The target is a bacterial helix-turn-helix transcriptional regulator, or possibly one domain of it. The site spans helices and adjoining loops, mixing hydrophobic residues with both kinds of charge.

Target sequence: MNDPQIEQKLIQVGQRLKALRKAKGYTNYEQFAYEHNIGRAQYGRYEKGSDLRLSSLFKVLQAMDISPEEFFREGFEEIGKNDK

Starting nanobody: QVQLQESGGGLVAAGGSLRLSCAASGNIFNIIFMGWYRQAPGKERELVASISSSGSTHYADSVKGRFTISRDNAKNTVYLAMASLKPEDTAVYYCAALDLSLVSVKDFGGSAYHYWGQGTQVTVSS

Predicted starting complex, target first:
Amino acid sequence: MNDPQIEQKLIQVGQRLKALRKAKGYTNYEQFAYEHNIGRAQYGRYEKGSDLRLSSLFKVLQAMDISPEEFFREGFEEIGKNDK
Amino acid sequence: QVQLQESGGGLVAAGGSLRLSCAASGNIFNIIFMGWYRQAPGKERELVASISSSGSTHYADSVKGRFTISRDNAKNTVYLAMASLKPEDTAVYYCAALDLSLVSVKDFGGSAYHYWGQGTQVTVSS
């Protein structure tokens, strides 16, 4: 994956996951992953902008109590626009 | 900006009930989590309950089965129904909100919630 716009979107996803985890009271991402039966090292990489399968994202969003619509509601509509 | 205003606190006997309200105003479209925190004297704030814009809820273990968080989207108001109150529930209760539009722009350190109310006192006498 070498498209900078796509990599930027993945970083945005990771930053949002980190913020939502903290909002739910988890200061330690490994504890969050463990409690929700998500691979700890794998989840840590998601927060840092690693690519992930759609099914993995849905599992994380389910653990966050967030719908995909809510998660993507703001901040992603500007990516991919070249004439702005 | 978003403003949060709590109401409904007060003095109540143990075993009693109270209902807290938190009215949100301003640019609330991107508020995707709202929650109630409480802070007893000399203690840190702790999460009591949270609710997403879609209605999904989460509760601290200490209040499960006694407290219910709900929302009225038409009034932009979140409620905390507190039943079977105990003296250890005595605290200042704060409403908080997470603004999705601020998540990618700012790191708020140890707290992810961006807006806070002034707090409402709940006192449970034995």

All structures and binding outcomes here come from computation, not measurement. Numbering is sequential along each chain. Swaps are always in the nanobody's binding loops (CDRs), and the residues they touch are the target's.

What happens when Phe33, against target Leu20 and Ile66, changes to Ser, and Ala112, against Ala19, Lys22 and Ala23, to Phe? The mutant is a poorer predicted binder, with no reliable placement on the target. Lost hydrophobic contact or added bulk could be responsible.

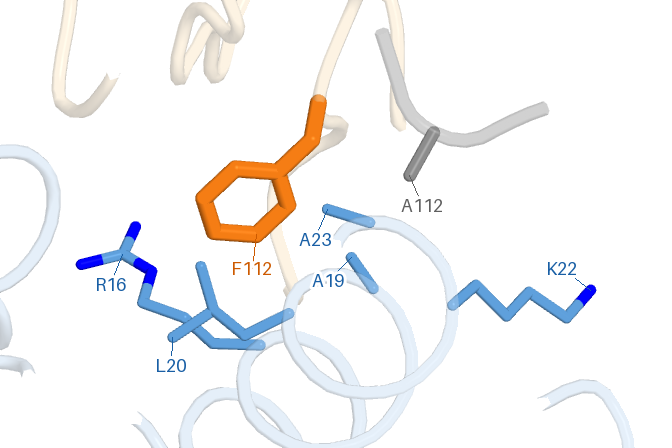
Ala112 (gray) to Phe (orange), overlaid on the earlier pose, with target Ala19, Lys22 and Ala23 (blue). Here and below, any dashes link polar atoms that lie close in one sampled model; the text counts only contacts that most of the models share.

How about Val103 to His and Asp107 to Glu in CDR3? The valine rests on target Gln15, Arg16 and Ala19, while the aspartate grazes Lys22. The pair is predicted to be neutral. His103 only brushes Gln12 and Gln15, and Glu107 has no lasting partner, but a new contact from binder Ser101 to Glu74 may compensate.

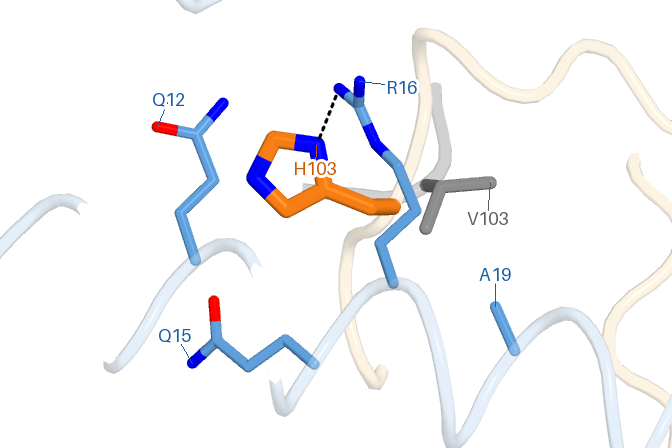
Val103 to His, with target Gln12, Gln15, Arg16 and Ala19.

What if His58, just reaching target Lys24, and Ala112, on Ala19, Lys22 and Ala23, both change to Tyr? Predicted binding is about the same. Tyr58 lies against Lys24 and Gly25, and Tyr112 against Lys18, Ala19 and Lys22, so a ring can apparently fit at 112.

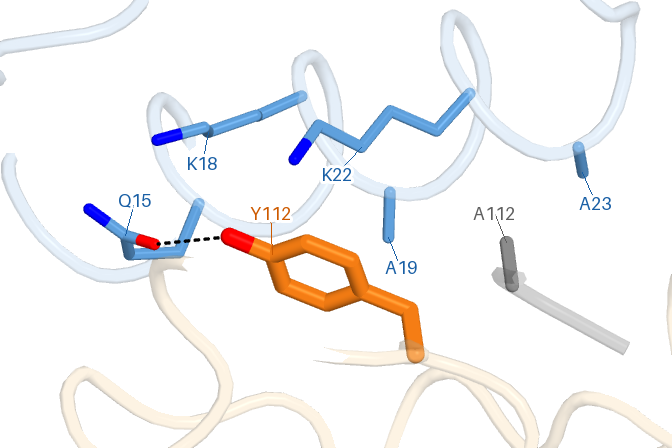
Ala112 to Tyr, with target Lys18, Ala19 and Lys22.

What comes of Leu100 to Phe and Gly109 to Ala? The leucine touches target Arg16, and the glycine skims Lys22. No clear change is predicted. Phe100 reaches Leu20 and Phe71 as well as Arg16, while Ala109 makes no steady contact. A broader contact need not bring a predicted gain.

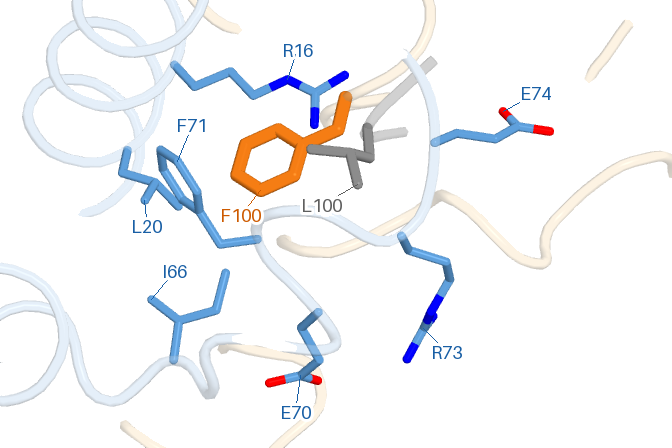
Leu100 to Phe, with target Arg16, Leu20 and Phe71.

And Phe29 to Gln with Leu100 to Glu, replacing residues that lean on target Arg73 and Arg16, respectively? This is predicted to weaken binding, and the pose becomes uncertain. Both swaps remove nonpolar surface that probably covers the arginine side chains.

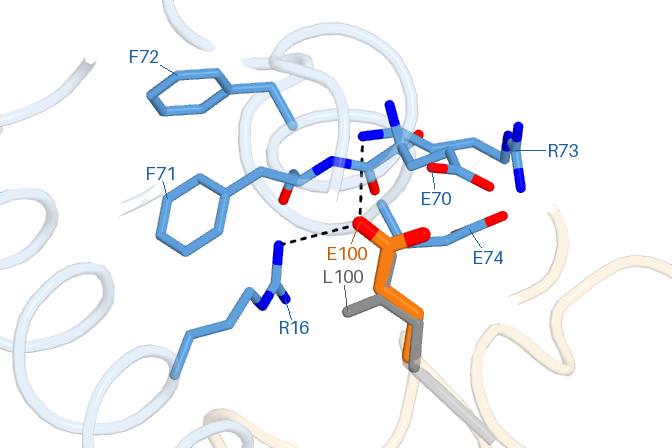
Leu100 to Glu, with target Arg16, Glu70, Phe71 and Glu74.

In CDR2, how do Ser52 to Glu and His58 to Asp fare? The serine lightly touches target Asp65 and Glu70, and the histidine Lys24. The result is a predicted loss, without a dependable pose. Repulsion between Glu52 and the two target acids is a plausible cause.

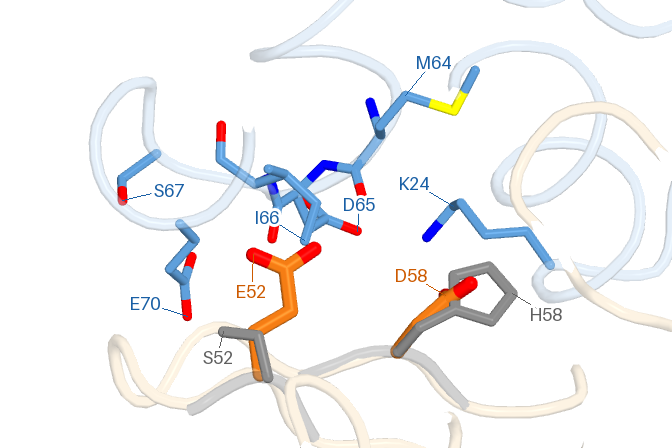
Ser52 to Glu and His58 to Asp, overlaid on the earlier pose, with target Lys24, Asp65 and Glu70.

With the starting design still the current lead, what do Ile32 to Val and Ser52 to Thr do? Ile32 grazes target Leu20, Ile66, Glu70 and Arg73, and Ser52 brushes Asp65 and Glu70. The mutant is a far better predicted binder and becomes the current lead. Val32 settles on Ile66, Thr52 hydrogen-bonds to Asp65, and binder Leu100 now meets Phe71. Short, branched side chains may seat the loops more snugly, though neither swap can be credited alone.

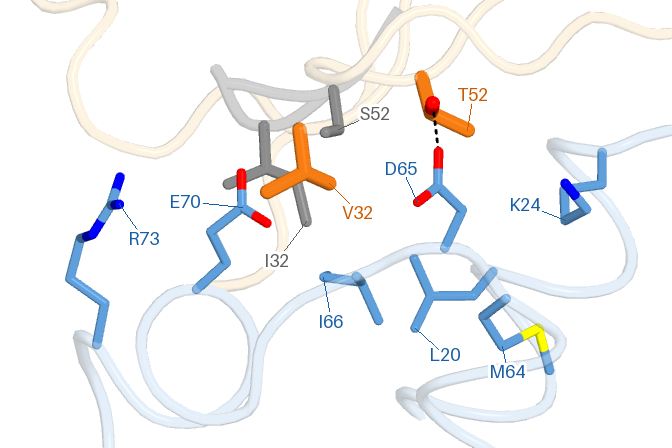
Ile32 to Val and Ser52 to Thr, with target Asp65, Ile66 and Glu70.

What about His58 to Asp with Phe108 to Val? His58 now touches target Lys24 and Gly25, hydrogen-bonding to the lysine's backbone, and Phe108 covers Lys18 and Ala19. The swaps are predicted to strengthen binding, and both are kept. Asp58 forms a salt bridge with Lys24, a likely contributor, while Val108 has no stable contact. This suggests that Glu52 drove the earlier predicted loss involving Asp58.

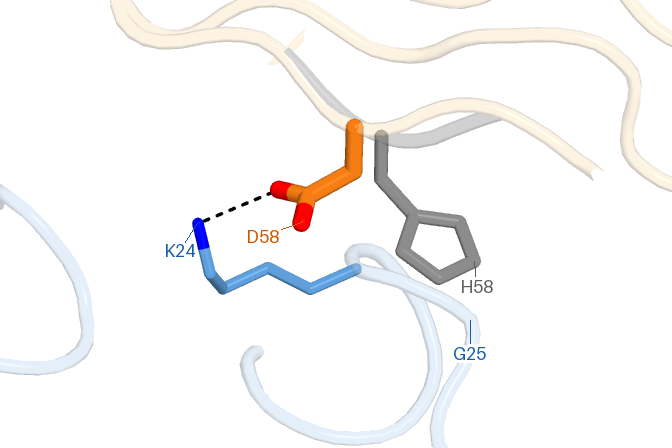
His58 to Asp, with target Lys24 and Gly25.

What if Ser53, hydrogen-bonded to target Glu70, and Ala112, still on Ala19, Lys22 and Ala23, both change to His? The mutant is expected to be a weaker binder. His53 scarcely reaches Glu70, and His112 keeps only Ala19 and Lys22. The missing hydrogen bond may matter.

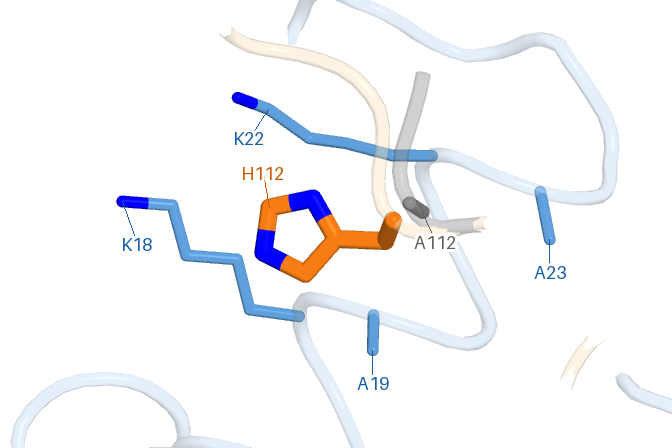
Ala112 to His, with target Ala19, Lys22 and Ala23.

How does the current lead respond to Asn30 to Asp and Leu100 to Asn? Asn30 hydrogen-bonds to target Glu74, and Leu100 sits among Arg16, Leu20 and Phe71. A large loss is predicted, and no trustworthy pose emerges. Asp30 probably repels Glu74, while polar Asn100 would suit its hydrophobic neighbors poorly.

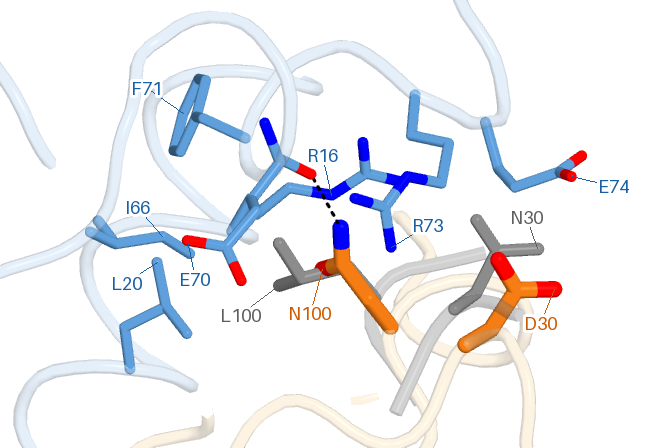
Leu100 to Asn and Asn30 to Asp, with target Arg16, Leu20, Phe71 and Glu74.

What follows from Val32 to Leu and Val108 to Ile, each adding one carbon? Val32 touches target Ile66, and Val108 has no regular partner. The pair is predicted to be strongly deleterious. Leu32 meets Glu70 instead, and Ile108 stays unengaged. Binder Thr52, Asp58 and Leu100 lose their packing against Asp65, Lys24 and Leu20, respectively, suggesting that extra bulk at 32 displaces the wider interface.

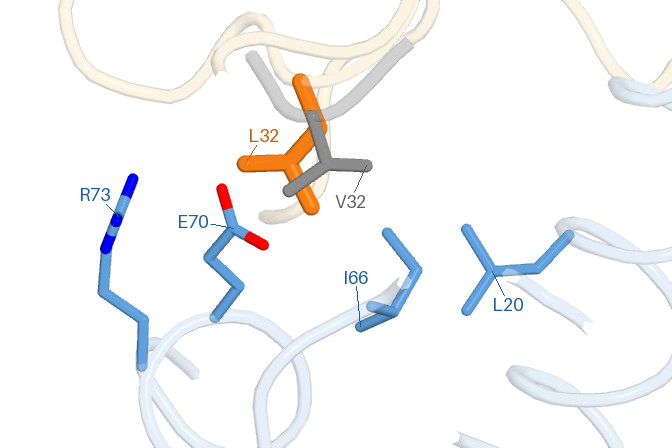
Val32 to Leu, with target Leu20, Ile66 and Glu70.

What about Val32 to Met with Tyr113 to Trp? Val32 rests on target Ile66, and Tyr113 lies against Ala23, hydrogen-bonding to its backbone. This is a much poorer predicted binder, with no convincing placement. Methionine may be too long, and tryptophan lacks tyrosine's hydroxyl.

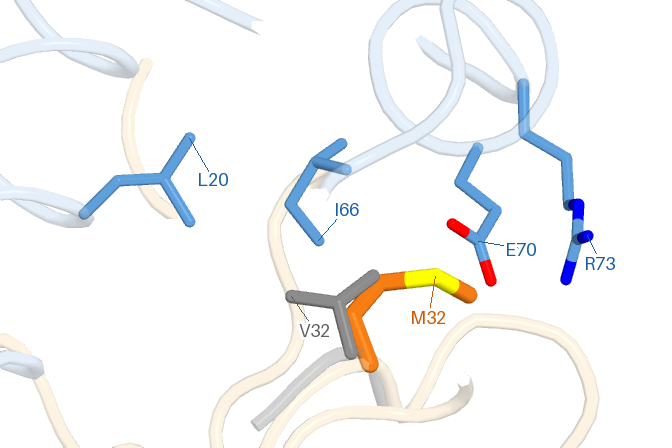
Val32 to Met, with target Leu20, Ile66, Glu70 and Arg73.

How do Ser54 to Asn and Tyr113 to Thr fare, replacing hydrogen-bond partners of target Asp65 and Ala23, respectively? They are predicted to weaken binding greatly. Asn54 only skims Asp65, Thr113 has no consistent contact, and binder Ala112 comes away from Ala19 and Ala23. Losing both hydrogen bonds is a likely reason.

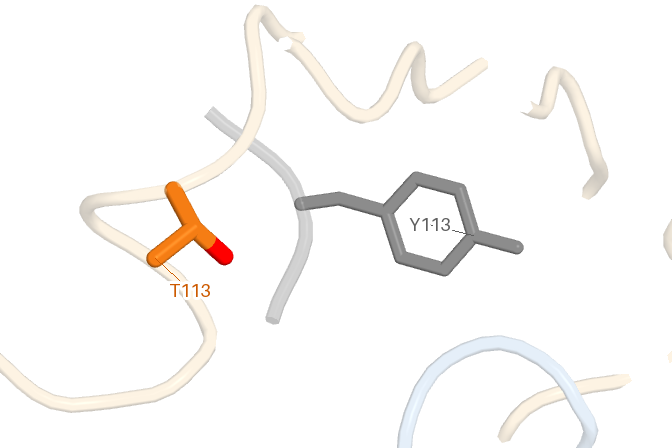
Tyr113 to Thr, with the old binder overlaid on the new pose and no target residue near enough to draw.

What do Phe33 to Ile and Ser111 to Thr bring? Phe33 now touches target Leu20, Ala23 and Lys24, while Ser111 has no steady partner. They bring a predicted gain, making this mutant the current lead. Ile33 keeps the same neighbors, Thr111 brushes Lys22 and Ala23, and binder Leu98 gains contact with Ala19. A smaller hydrophobic residue at 33 may let CDR3 settle closer.

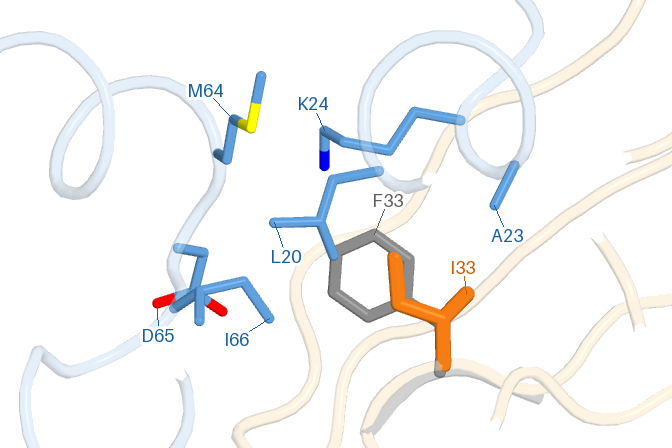
Phe33 to Ile, with target Leu20, Ala23 and Lys24.

And Val105 to Leu with Lys106 to Thr? The valine lies on target Gln8 and Ile11, and the lysine grazes Gln15. The predicted effect is neutral, so neither swap is kept. Leu105 adds Gln12, and Thr106 still only brushes Gln15, suggesting some tolerance here.

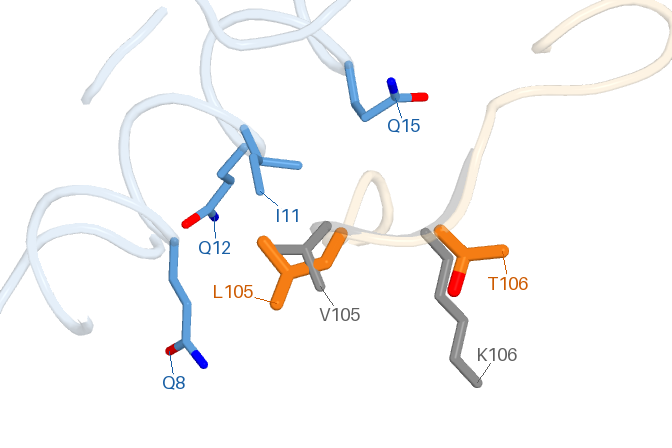
Val105 to Leu and Lys106 to Thr, with target Gln8, Ile11, Gln12 and Gln15.

What happens with Ile33 to Leu and Val108 to Trp? Ile33 touches target Leu20, Ala23 and Lys24. In the current lead, Val108 sits against Gln15, Lys18 and Ala19, with a backbone hydrogen bond to Gln15. A weaker binder is expected. Leu33 loses Leu20, Trp108 finds no stable contact, and binder Val105 leaves Ile11. Either the altered branching or the large ring may spoil the fit.

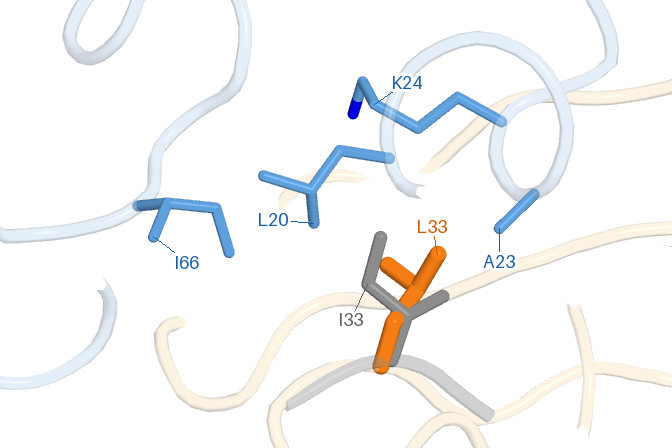
Ile33 to Leu, with target Leu20, Ala23 and Lys24.

The best design overall carries Ile32 to Val, Phe33 to Ile, Ser52 to Thr, His58 to Asp, Phe108 to Val and Ser111 to Thr. It is a far better predicted binder than the start, with a confidently modelled interface.

Final sequence: QVQLQESGGGLVAAGGSLRLSCAASGNIFNIVIMGWYRQAPGKERELVASITSSGSTDYADSVKGRFTISRDNAKNTVYLAMASLKPEDTAVYYCAALDLSLVSVKDVGGTAYHYWGQGTQVTVSS

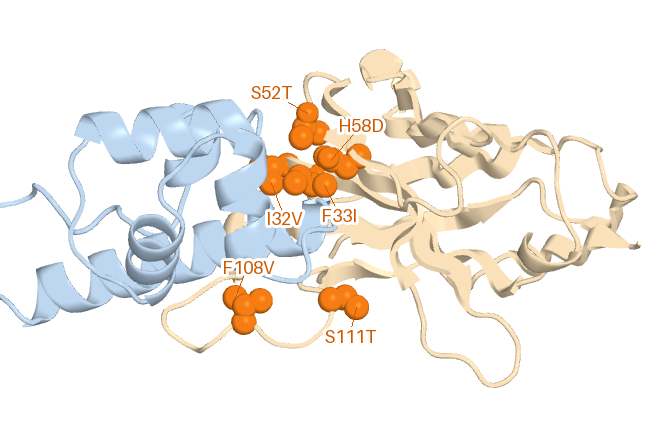
The final complex, with the target pale blue, the binder pale orange and side chains that differ from the start as orange spheres.

Because swaps come in pairs, single-position preferences are inferences. The predictions favor compact, branched hydrophobic residues: Val32 on target Ile66, Ile33 on Leu20 and Ala23, and Val108 along Gln15, Lys18 and Ala19. Position 100 suits Leu or Phe against target Arg16, Leu20 and Phe71.

Around this core, they favor matched polar partners: Thr52 and Ser54 for target Asp65, Asn30 for Glu74, Asp58 for Lys24, and Tyr113 for the backbone of Ala23. They discourage side chains larger than valine at binder position 32, polar ones at 33 or 100, acids at 30 or 52, and replacing Tyr113.